A Minibinder for the Regulatory Protein BlaI

Let us begin with an arginine. It stands on a helix of our target, the regulatory protein BlaI from Planctomycetota, offering both a positive charge and a long stem for a partner to lean against. Facing it is a minibinder of 72 residues. The structures and outcomes we discuss are all computed, judged at the predicted interface, and none is measured.

Here is the target: MKLGGRQLSVMRVLWEHGEATVAEVQQFLDTDPPLAYSTVATVLSRMERKGLIAHRTKDRQYCYRPVVSKDGAGQSLVGELVDRVFGGSPAELVNHLLASDQIDKDELERIKELVIEHAKRTRRNP

And here is the starting binder: SFKKRVEGYPAELDGKPYYLVLTFARDPQGHIYVEDFELRDENGIPIDPDLLPDEILDFIHENHKEVHAAAQ

Here is the predicted structure of the unmutated complex.
């Protein structure tokens, strides 16, 4: 699955809000300079052709919803990053994140708890 | 619903000529927008525009404003 940066931004808006009209997506994207309504409509139309989103007509407006789930898209994008940048090693991706300035002590503790929780799941038998 | 196909708009990316084919549609509120476009290189070979950087896509969208005005 390939997503342009604009298309990913739109997916994030739709996952957060569940549904949105063209005008609502335009507002929520909050670009600088603002995108024209017709530009946003074009982006959404092309995303629908790719099977990422779908629309219905509501009150004489196109209202779009995500077809691809956030978890499904996240797994695909992370997998590509691991394969293309980190040599197929998820551990190298994690090491890169931990070495960055993006993680403070509170976030590190949350990550530690997640690792411990997931380690418990991998030891379980059915 | 209304659809109109317009072919052969010249465009440039990094100083190279490219061709646009635009398909216009009208939404339920009457707004005209480009429902889809096709991008081809100077030899007519299709390029997937969704793989281009956003800045280049925005440039393409902005550089067909004459067609937007005419479609109104």
């Amino acid at each position: 699955m390939k997503l342009g940066g604009r298309q990913l931004s739109v997916m994030r808006v739709l996952w957060e809000h569940g549904e949105a009209t063209v005008a609502e997506v335009q507002q929520f994207l909050d670009t600088d300079p603002p995108l024209a309504y017709s530009t946003v409509a074009t982006v959404l139309s092309r995303m629908e052709r790719k099977g990422l989103i779908a629309h219905r007509t509501k009150d004489r407006q196109y209202c779009y919803r995500p077809v691809v789930s956030k978890d499904g898209a996240g797994q695909s994008l992370v997998g590509e990053l691991v394969d293309r940048v980190f040599g197929g090693s998820p551990a190298e991706l994690v090491n890169h994140l931990l070495a960055s300035d993006q993680i403070d002590k509170d976030e590190l503790e949350r990550i530690k708890e997640l690792v411990i929780e997931h380690a418990k799941r991998t030891r379980r038998n059915p | 619903s209304f659809k109109k196909r317009v072919e052969g708009y010249p465009a440039e990316l990094d100083g190279k000529p490219y061709y646009l084919v635009l398909t216009f549609a009208r939404d339920p509120q009457g707004h005209i927008y480009v429902e889809d476009f096709e991008l081809r290189d100077e030899n007519g070979i299709p390029i997937d525009p969704d793989l281009l950087p956003d800045e280049i896509l925005d440039f393409i969208h902005e550089n067909h404003k004459e067609v937007h005005a005419a479609a109104q």

That arginine is the target's Arg46, with Arg49, Lys50 and Arg6 adding more positive charge to the site. The binder lays its third strand along the target's Thr42 and Ser45, reaches Arg60, Gln61 and Tyr62 with a loop, and brings its helix up to Arg6, Gln7 and Thr39. Every substitution is made in the binder, on the best version so far, which we call the working design.

We start with R26N, P28E and E35F, whose predicted interface is far worse than the working design's. Originally Arg26 grazes the target's Tyr62, Pro28 rests on Arg60 and Tyr62, and Glu35 makes a backbone hydrogen bond to Ser45. The variant cannot be placed reliably, so we have no new contacts to read. Losing proline's rigidity may matter, but we cannot separate the three changes.

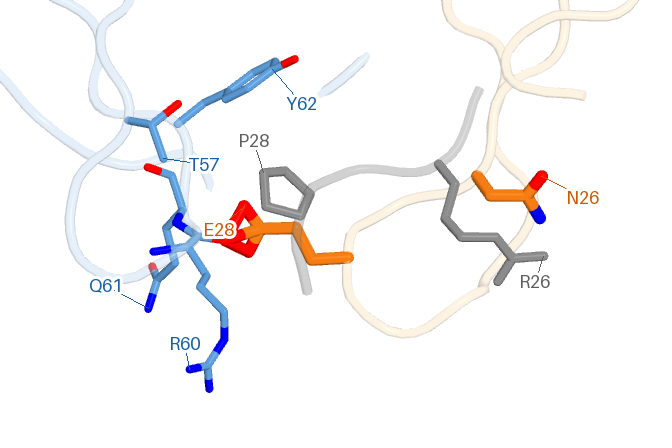
P28E and R26N near the target's Thr57, Arg60, Gln61 and Tyr62, with old side chains in gray, new ones in orange and target residues in blue. Dashes in these pictures mark polar contacts in a single prediction; the description keeps to bonds found in a majority of the models.

Introducing K3R raises the predicted affinity. Position 3 lies on the binder's first strand, and neither lysine nor arginine keeps any lasting contact with the target, so the interface does not explain the gain. Arg3 joins the working design.

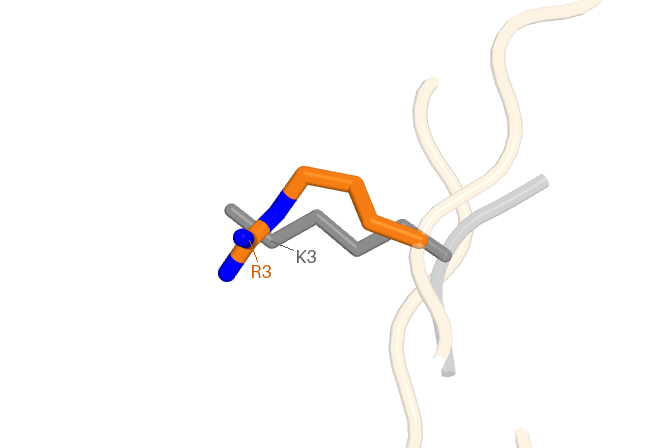
K3R, with no target residue close enough to be drawn.

The F37D variant is predicted to bind less avidly than the working design. Phe37, on the third strand, lies against the target's Thr42 and Arg46 and makes a backbone hydrogen bond to Arg46. Aspartate trades this for salt bridges to Arg46 and Arg49, while the binder's Asp36 loses its own bridge to Arg46. The added charge apparently cannot repay the loss of a ring that fits. We keep Phe37.

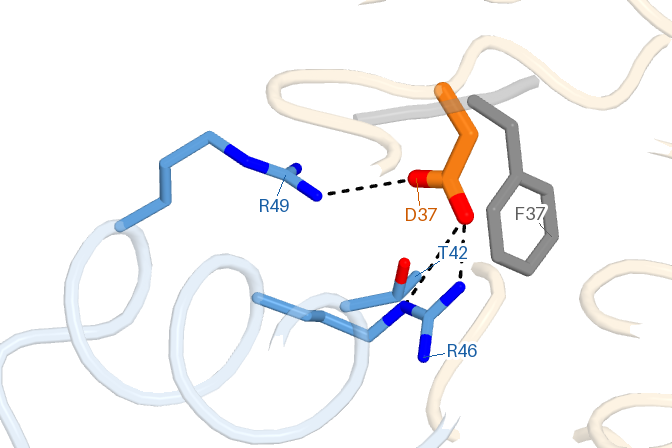
F37D with the target's Thr42, Arg46 and Arg49.

For Y33F, the modelled interface is better than the working design's. On the same strand, Tyr33 touches the target's Ala41, whereas phenylalanine touches both Ala41 and Ser38, and the binder's Leu57 now meets Val43. Only a hydroxyl is removed, so perhaps the plain ring settles more easily on these small residues, with no polar tip to satisfy. We carry Phe33 forward.

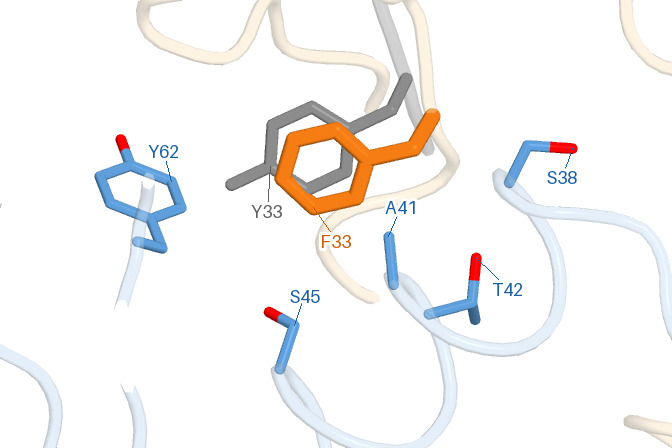
Y33F with the target's Ser38, Ala41, Thr42, Ser45 and Tyr62.

Introducing H31Y, D54L and D58L sharply lowers the predicted affinity. Tyr31 lies against the target's Tyr37 as histidine does. In the binder's helix, however, Asp54 touches Gly4 and hydrogen bonds to the backbone of Gly5, and Asp58 pairs with Arg6. Leu54 merely brushes Arg6, and Leu58 has no lasting partner. The lost polar contacts are the natural suspects, though no change is tested alone. We adopt none.

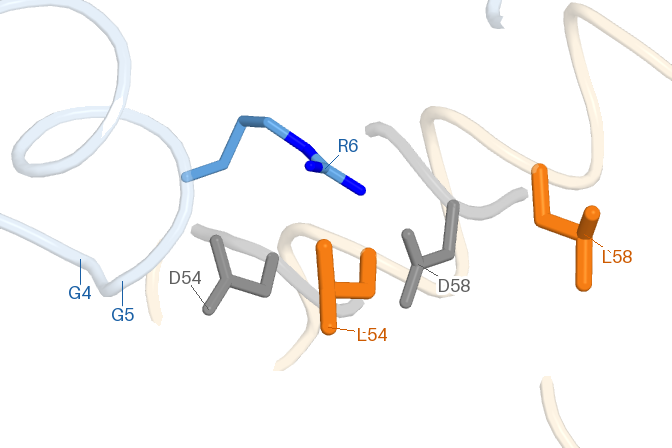
D54L and D58L with the target's Gly4, Gly5 and Arg6.

The I32V variant is expected to bind far less avidly than the working design. Ile32, on the third strand, only skims the target's Ser38. Valine makes no regular contact, and the binder's Leu57 leaves Val43. These small shifts hardly explain so large a drop, and the missing methyl group may instead support the binder's own fold. Ile32 stays.

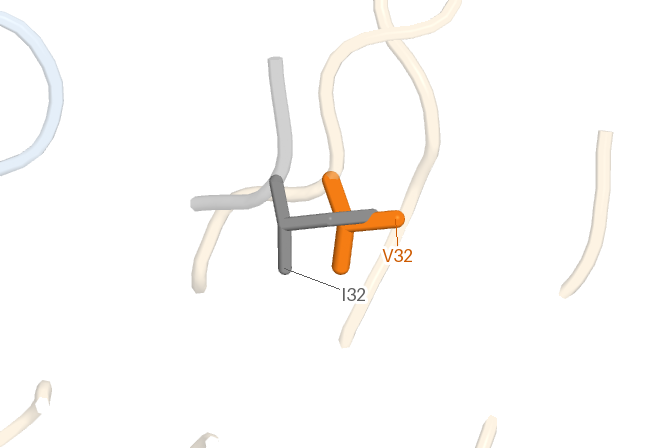
I32V, with no target residue near enough to appear.

With P28A, V34I and L57E, the predicted interface is far worse than the working design's. Ala28 still touches the target's Arg60 and Tyr62 and adds Gln61, but lacks proline's backbone hydrogen bond to Arg60. Ile34 holds Thr42 just as valine does. Glu57 swaps leucine's packing against Arg6 and Val43 for a salt bridge to Arg6. A looser loop or a charge beside nonpolar Val43 could be responsible, and we set all three aside.

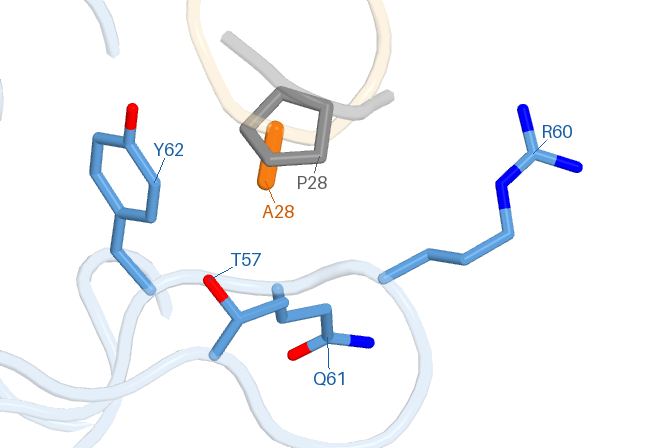
P28A with the target's Thr57, Arg60, Gln61 and Tyr62.

Introducing D54Y lowers the predicted affinity. Aspartate's contacts with the target's Gly4 and Gly5 give way to a ring lying against Arg6, Leu35 and Val43. Meanwhile the binder's Leu57 loses Val43, and Asp58 exchanges its salt bridge to Arg6 for a hydrogen bond to Thr39. The bulky ring seems to win its contacts at its neighbors' expense, so Asp54 remains.

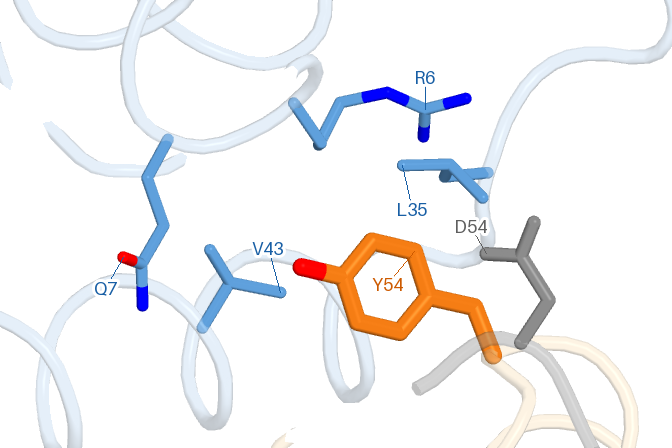
D54Y with the target's Arg6, Gln7, Leu35 and Val43, the old binder laid onto the new pose.

The variant with Q29N, F33Q and D36N is predicted to bind far less avidly than the working design. These substitutions shorten the loop residue touching the target's Gln61, remove the ring on Ser38 and Ala41, and neutralize the partner of Arg46 and Arg49. No trustworthy arrangement of the complex emerges, so we can neither trace new contacts nor single out a cause. We keep none of them.

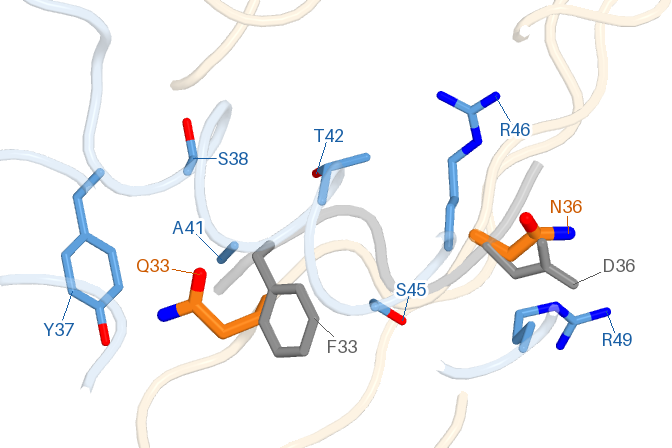
F33Q and D36N with the target's Tyr37, Ser38, Ala41, Thr42, Ser45, Arg46 and Arg49.

For F37W, the computed interface is far worse than the working design's. Phenylalanine touches the target's Thr42 and Arg46, but tryptophan keeps only Arg46, and the binder's Leu57 loses Val43. Taken with the aspartate result, this suggests a space suited to one nonpolar ring, where a double ring disturbs the nearby packing. Phe37 stays.

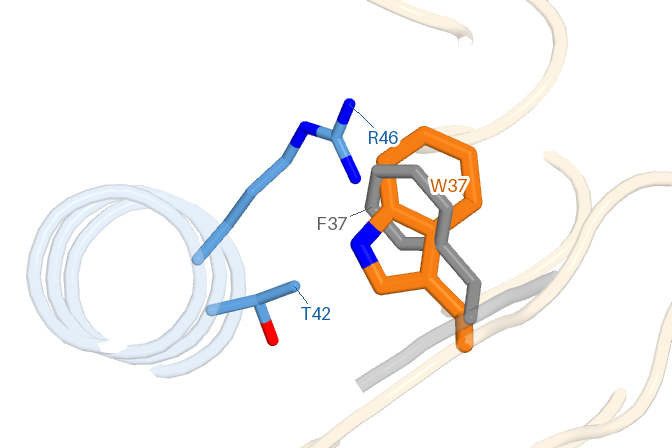
F37W with the target's Thr42 and Arg46.

Introducing F33M, E35L and D54E greatly lowers the predicted affinity. Met33 keeps the target's Ala41 but loses Ser38. Leu35 preserves the backbone bond to Ser45 but cannot form glutamate's salt bridge to Arg49. Glu54 leaves Gly4 and Gly5 to pair with Arg6, and the binder's Asp50 abandons Arg46 and Lys50 for Lys2. The cost may be spread across these rearrangements, and the working design is unchanged.

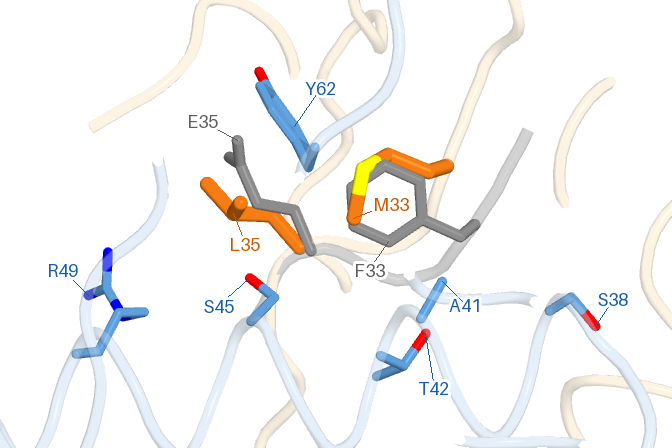
F33M and E35L with the target's Ser38, Ala41, Thr42, Ser45, Arg49 and Tyr62.

The P53H variant is expected to bind about as well as the working design. Pro53, in the binder's helix, hardly reaches the target's Gly4. Histidine sits against Gln7 and hydrogen bonds to it, yet this brings no clear benefit, perhaps because an exposed hydrogen bond largely replaces one to water. We do not adopt it.

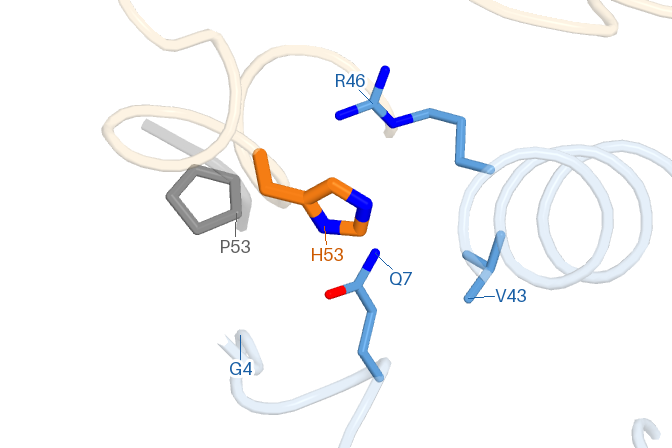
P53H with the target's Gly4, Gln7, Val43 and Arg46.

With L51Y, P53D and H61A, the predicted interface is better than the working design's. Where Leu51 has no lasting partner, Tyr51 makes a backbone hydrogen bond to the target's Lys2. Asp53 goes well beyond proline, hydrogen bonding to Gln7 and forming salt bridges with Arg46 and Lys50. Ala61 keeps Thr39 but gives up histidine's contacts with Leu35 and Ala36.

Elsewhere in the binder, Leu57 gains Gln7 and Arg46, while Asp36 loses its bridge to Arg46, Asp50 its bridge to Lys50, and Phe37 its contact with Thr42. An acid between two positive charges is an appealing explanation, but the credit belongs to the group, and all three enter the working design.

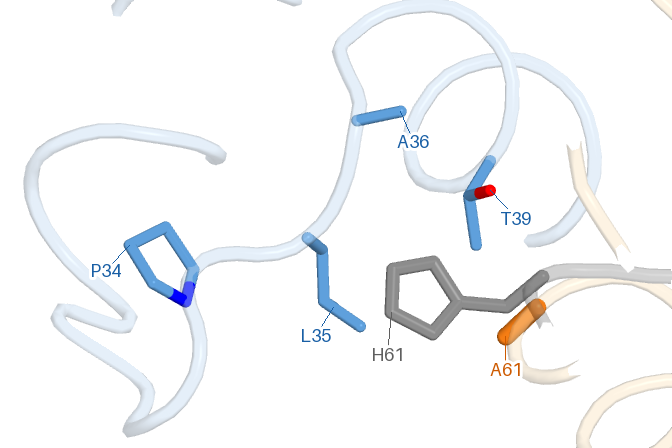
H61A with the target's Pro34, Leu35, Ala36 and Thr39.

Introducing A70L leaves the predicted affinity about the same. Near the end of the binder's helix, neither alanine nor leucine engages the target, so the extra bulk has no evident partner. The binder's Tyr51 loses its bond to Lys2 without obvious cost. Ala70 remains.

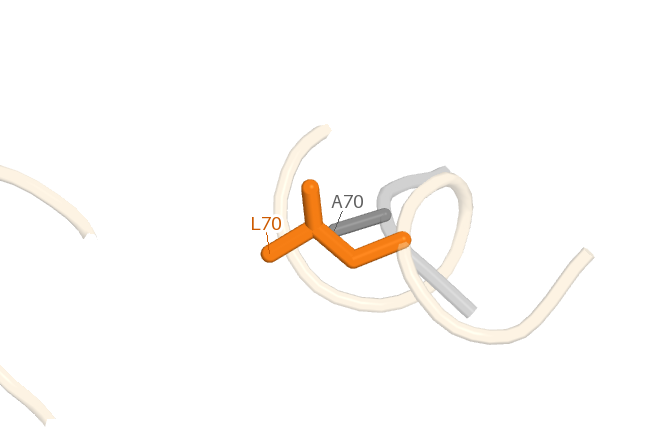
A70L, with no target residue within drawing range.

The variant with H31R, Y51L and H68Y is predicted to bind about as well as the working design. Arg31 keeps histidine's contact with the target's Tyr37 and adds a hydrogen bond, as the binder's Asp27 loses its own. Leu51 drops the bond to Lys2, and Tyr68 only grazes Ser38 and Thr42, where histidine hydrogen bonds to Ser38. Tyr51 thus looks dispensable, unless the changes offset one another. We take none forward.

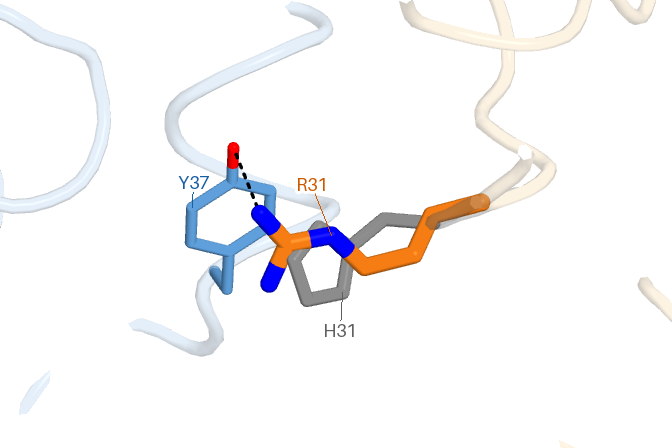
H31R with the target's Tyr37.

For D14K, H31R and H68Y, the modelled interface roughly equals the working design's. Loop position 14 stays clear of the target with either charge. Arg31 rests on the target's Tyr37, as histidine does, and Tyr68 touches Ser38 without the hydrogen bond. These positions appear tolerant, and the working design stands.

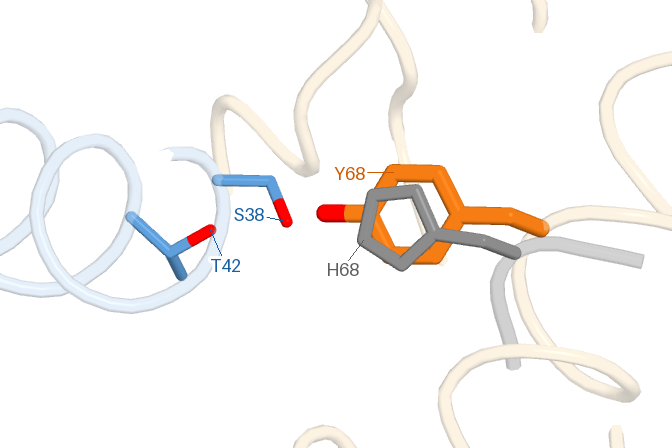
H68Y with the target's Ser38 and Thr42.

Introducing D53K lowers the predicted affinity. Aspartate's bond to the target's Gln7 and bridges to Arg46 and Lys50 disappear, and lysine puts a positive charge beside Lys50. Farther off, the binder's Asp27 and His31 lose Tyr37. Since proline and histidine fare alike here, charge is a plausible reading, with an acid suiting this spot and a lysine repelled. We keep Asp53.

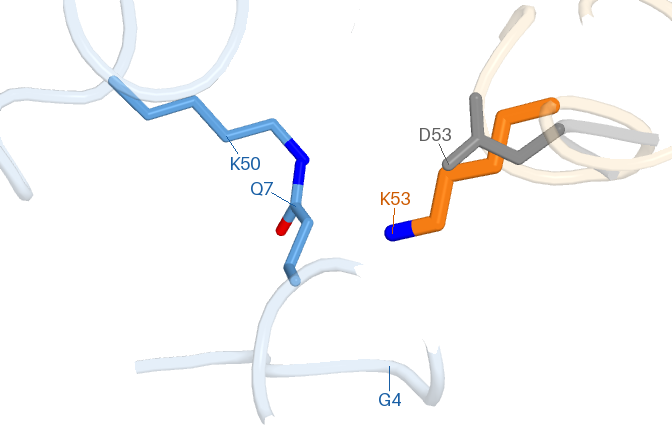
D53K with the target's Gly4, Gln7 and Lys50, the old binder laid onto the new pose.

The variant with V34I, D36A and L57I is expected to bind about as well as the working design. Ile34 preserves valine's hold on the target's Thr42. Ala36 still touches Arg49, and the binder's Glu35 takes over the salt bridge. Ile57 keeps Val43 but loses leucine's contacts with Gln7, Thr42 and Arg46. This hints that V34I is not the cause of the earlier drop alongside P28A and L57E. We adopt none of these.

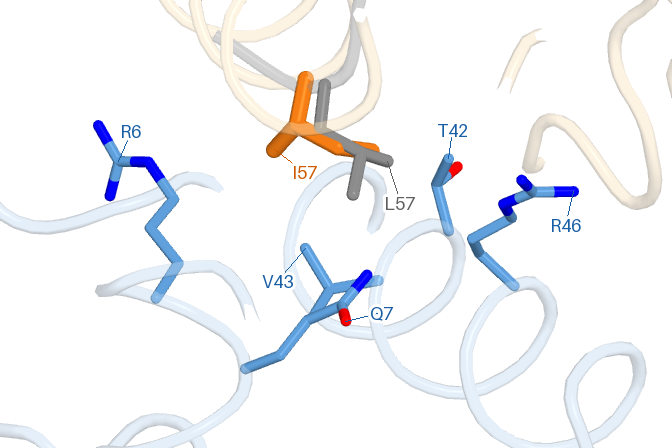
L57I with the target's Arg6, Gln7, Thr42, Val43 and Arg46.

For H68Y alone, the predicted interface is about equal to the working design's. Tyrosine keeps histidine's contact with the target's Ser38 but not its hydrogen bond, and the binder's Leu57 slips from Gln7 and Arg46. That hydrogen bond seems to contribute little, and His68 stays.

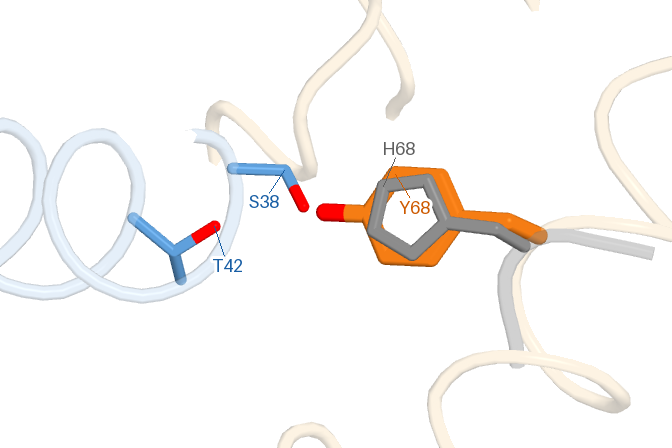
H68Y alongside the target's Ser38 and Thr42.

Our best design therefore carries K3R, Y33F, L51Y, P53D and H61A. Its interface is modelled with confidence and is predicted to be far better than the one we start from.

Its sequence is: SFRKRVEGYPAELDGKPYYLVLTFARDPQGHIFVEDFELRDENGIPIDPDYLDDEILDFIAENHKEVHAAAQ

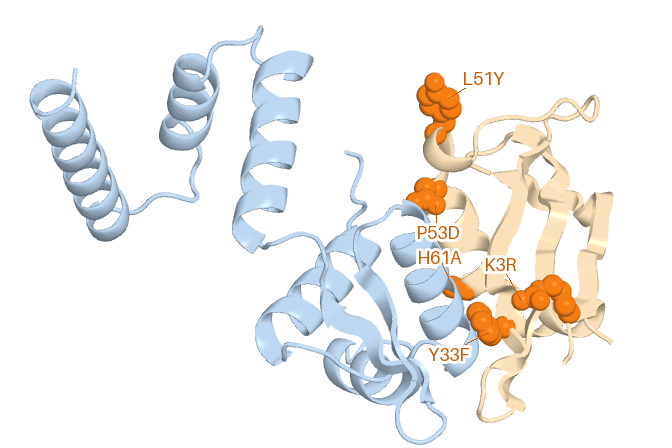
The whole final complex, with the target in pale blue, the binder in pale orange and side chains that differ from the start as orange spheres.

So what does this target want? The predictions favor a binder strand whose positions 34 and 35 make backbone hydrogen bonds to the target's Thr42 and Ser45, flanked by phenylalanines at 33, over Ser38 and Ala41, and at 37, against Arg46. They favor keeping Ile32 and, for reasons the contacts leave open, having arginine at 3. The loop with Pro28 against the target's Arg60 and Tyr62 looks worth preserving, though it is only ever changed in combination.

Along the binder's helix, they favor aspartate at 53 facing the target's Gln7, Arg46 and Lys50, aspartate at 54 near Gln7, and, more tentatively, an acid at 58 for Arg6 and leucine or isoleucine at 57 on Val43. Binder positions 14, 31, 68 and 70 appear more forgiving. The predictions argue against aspartate or tryptophan at 37, tyrosine at 54 and lysine at 53. Even on this positively charged surface, they favor adding acids only where the nonpolar packing is preserved.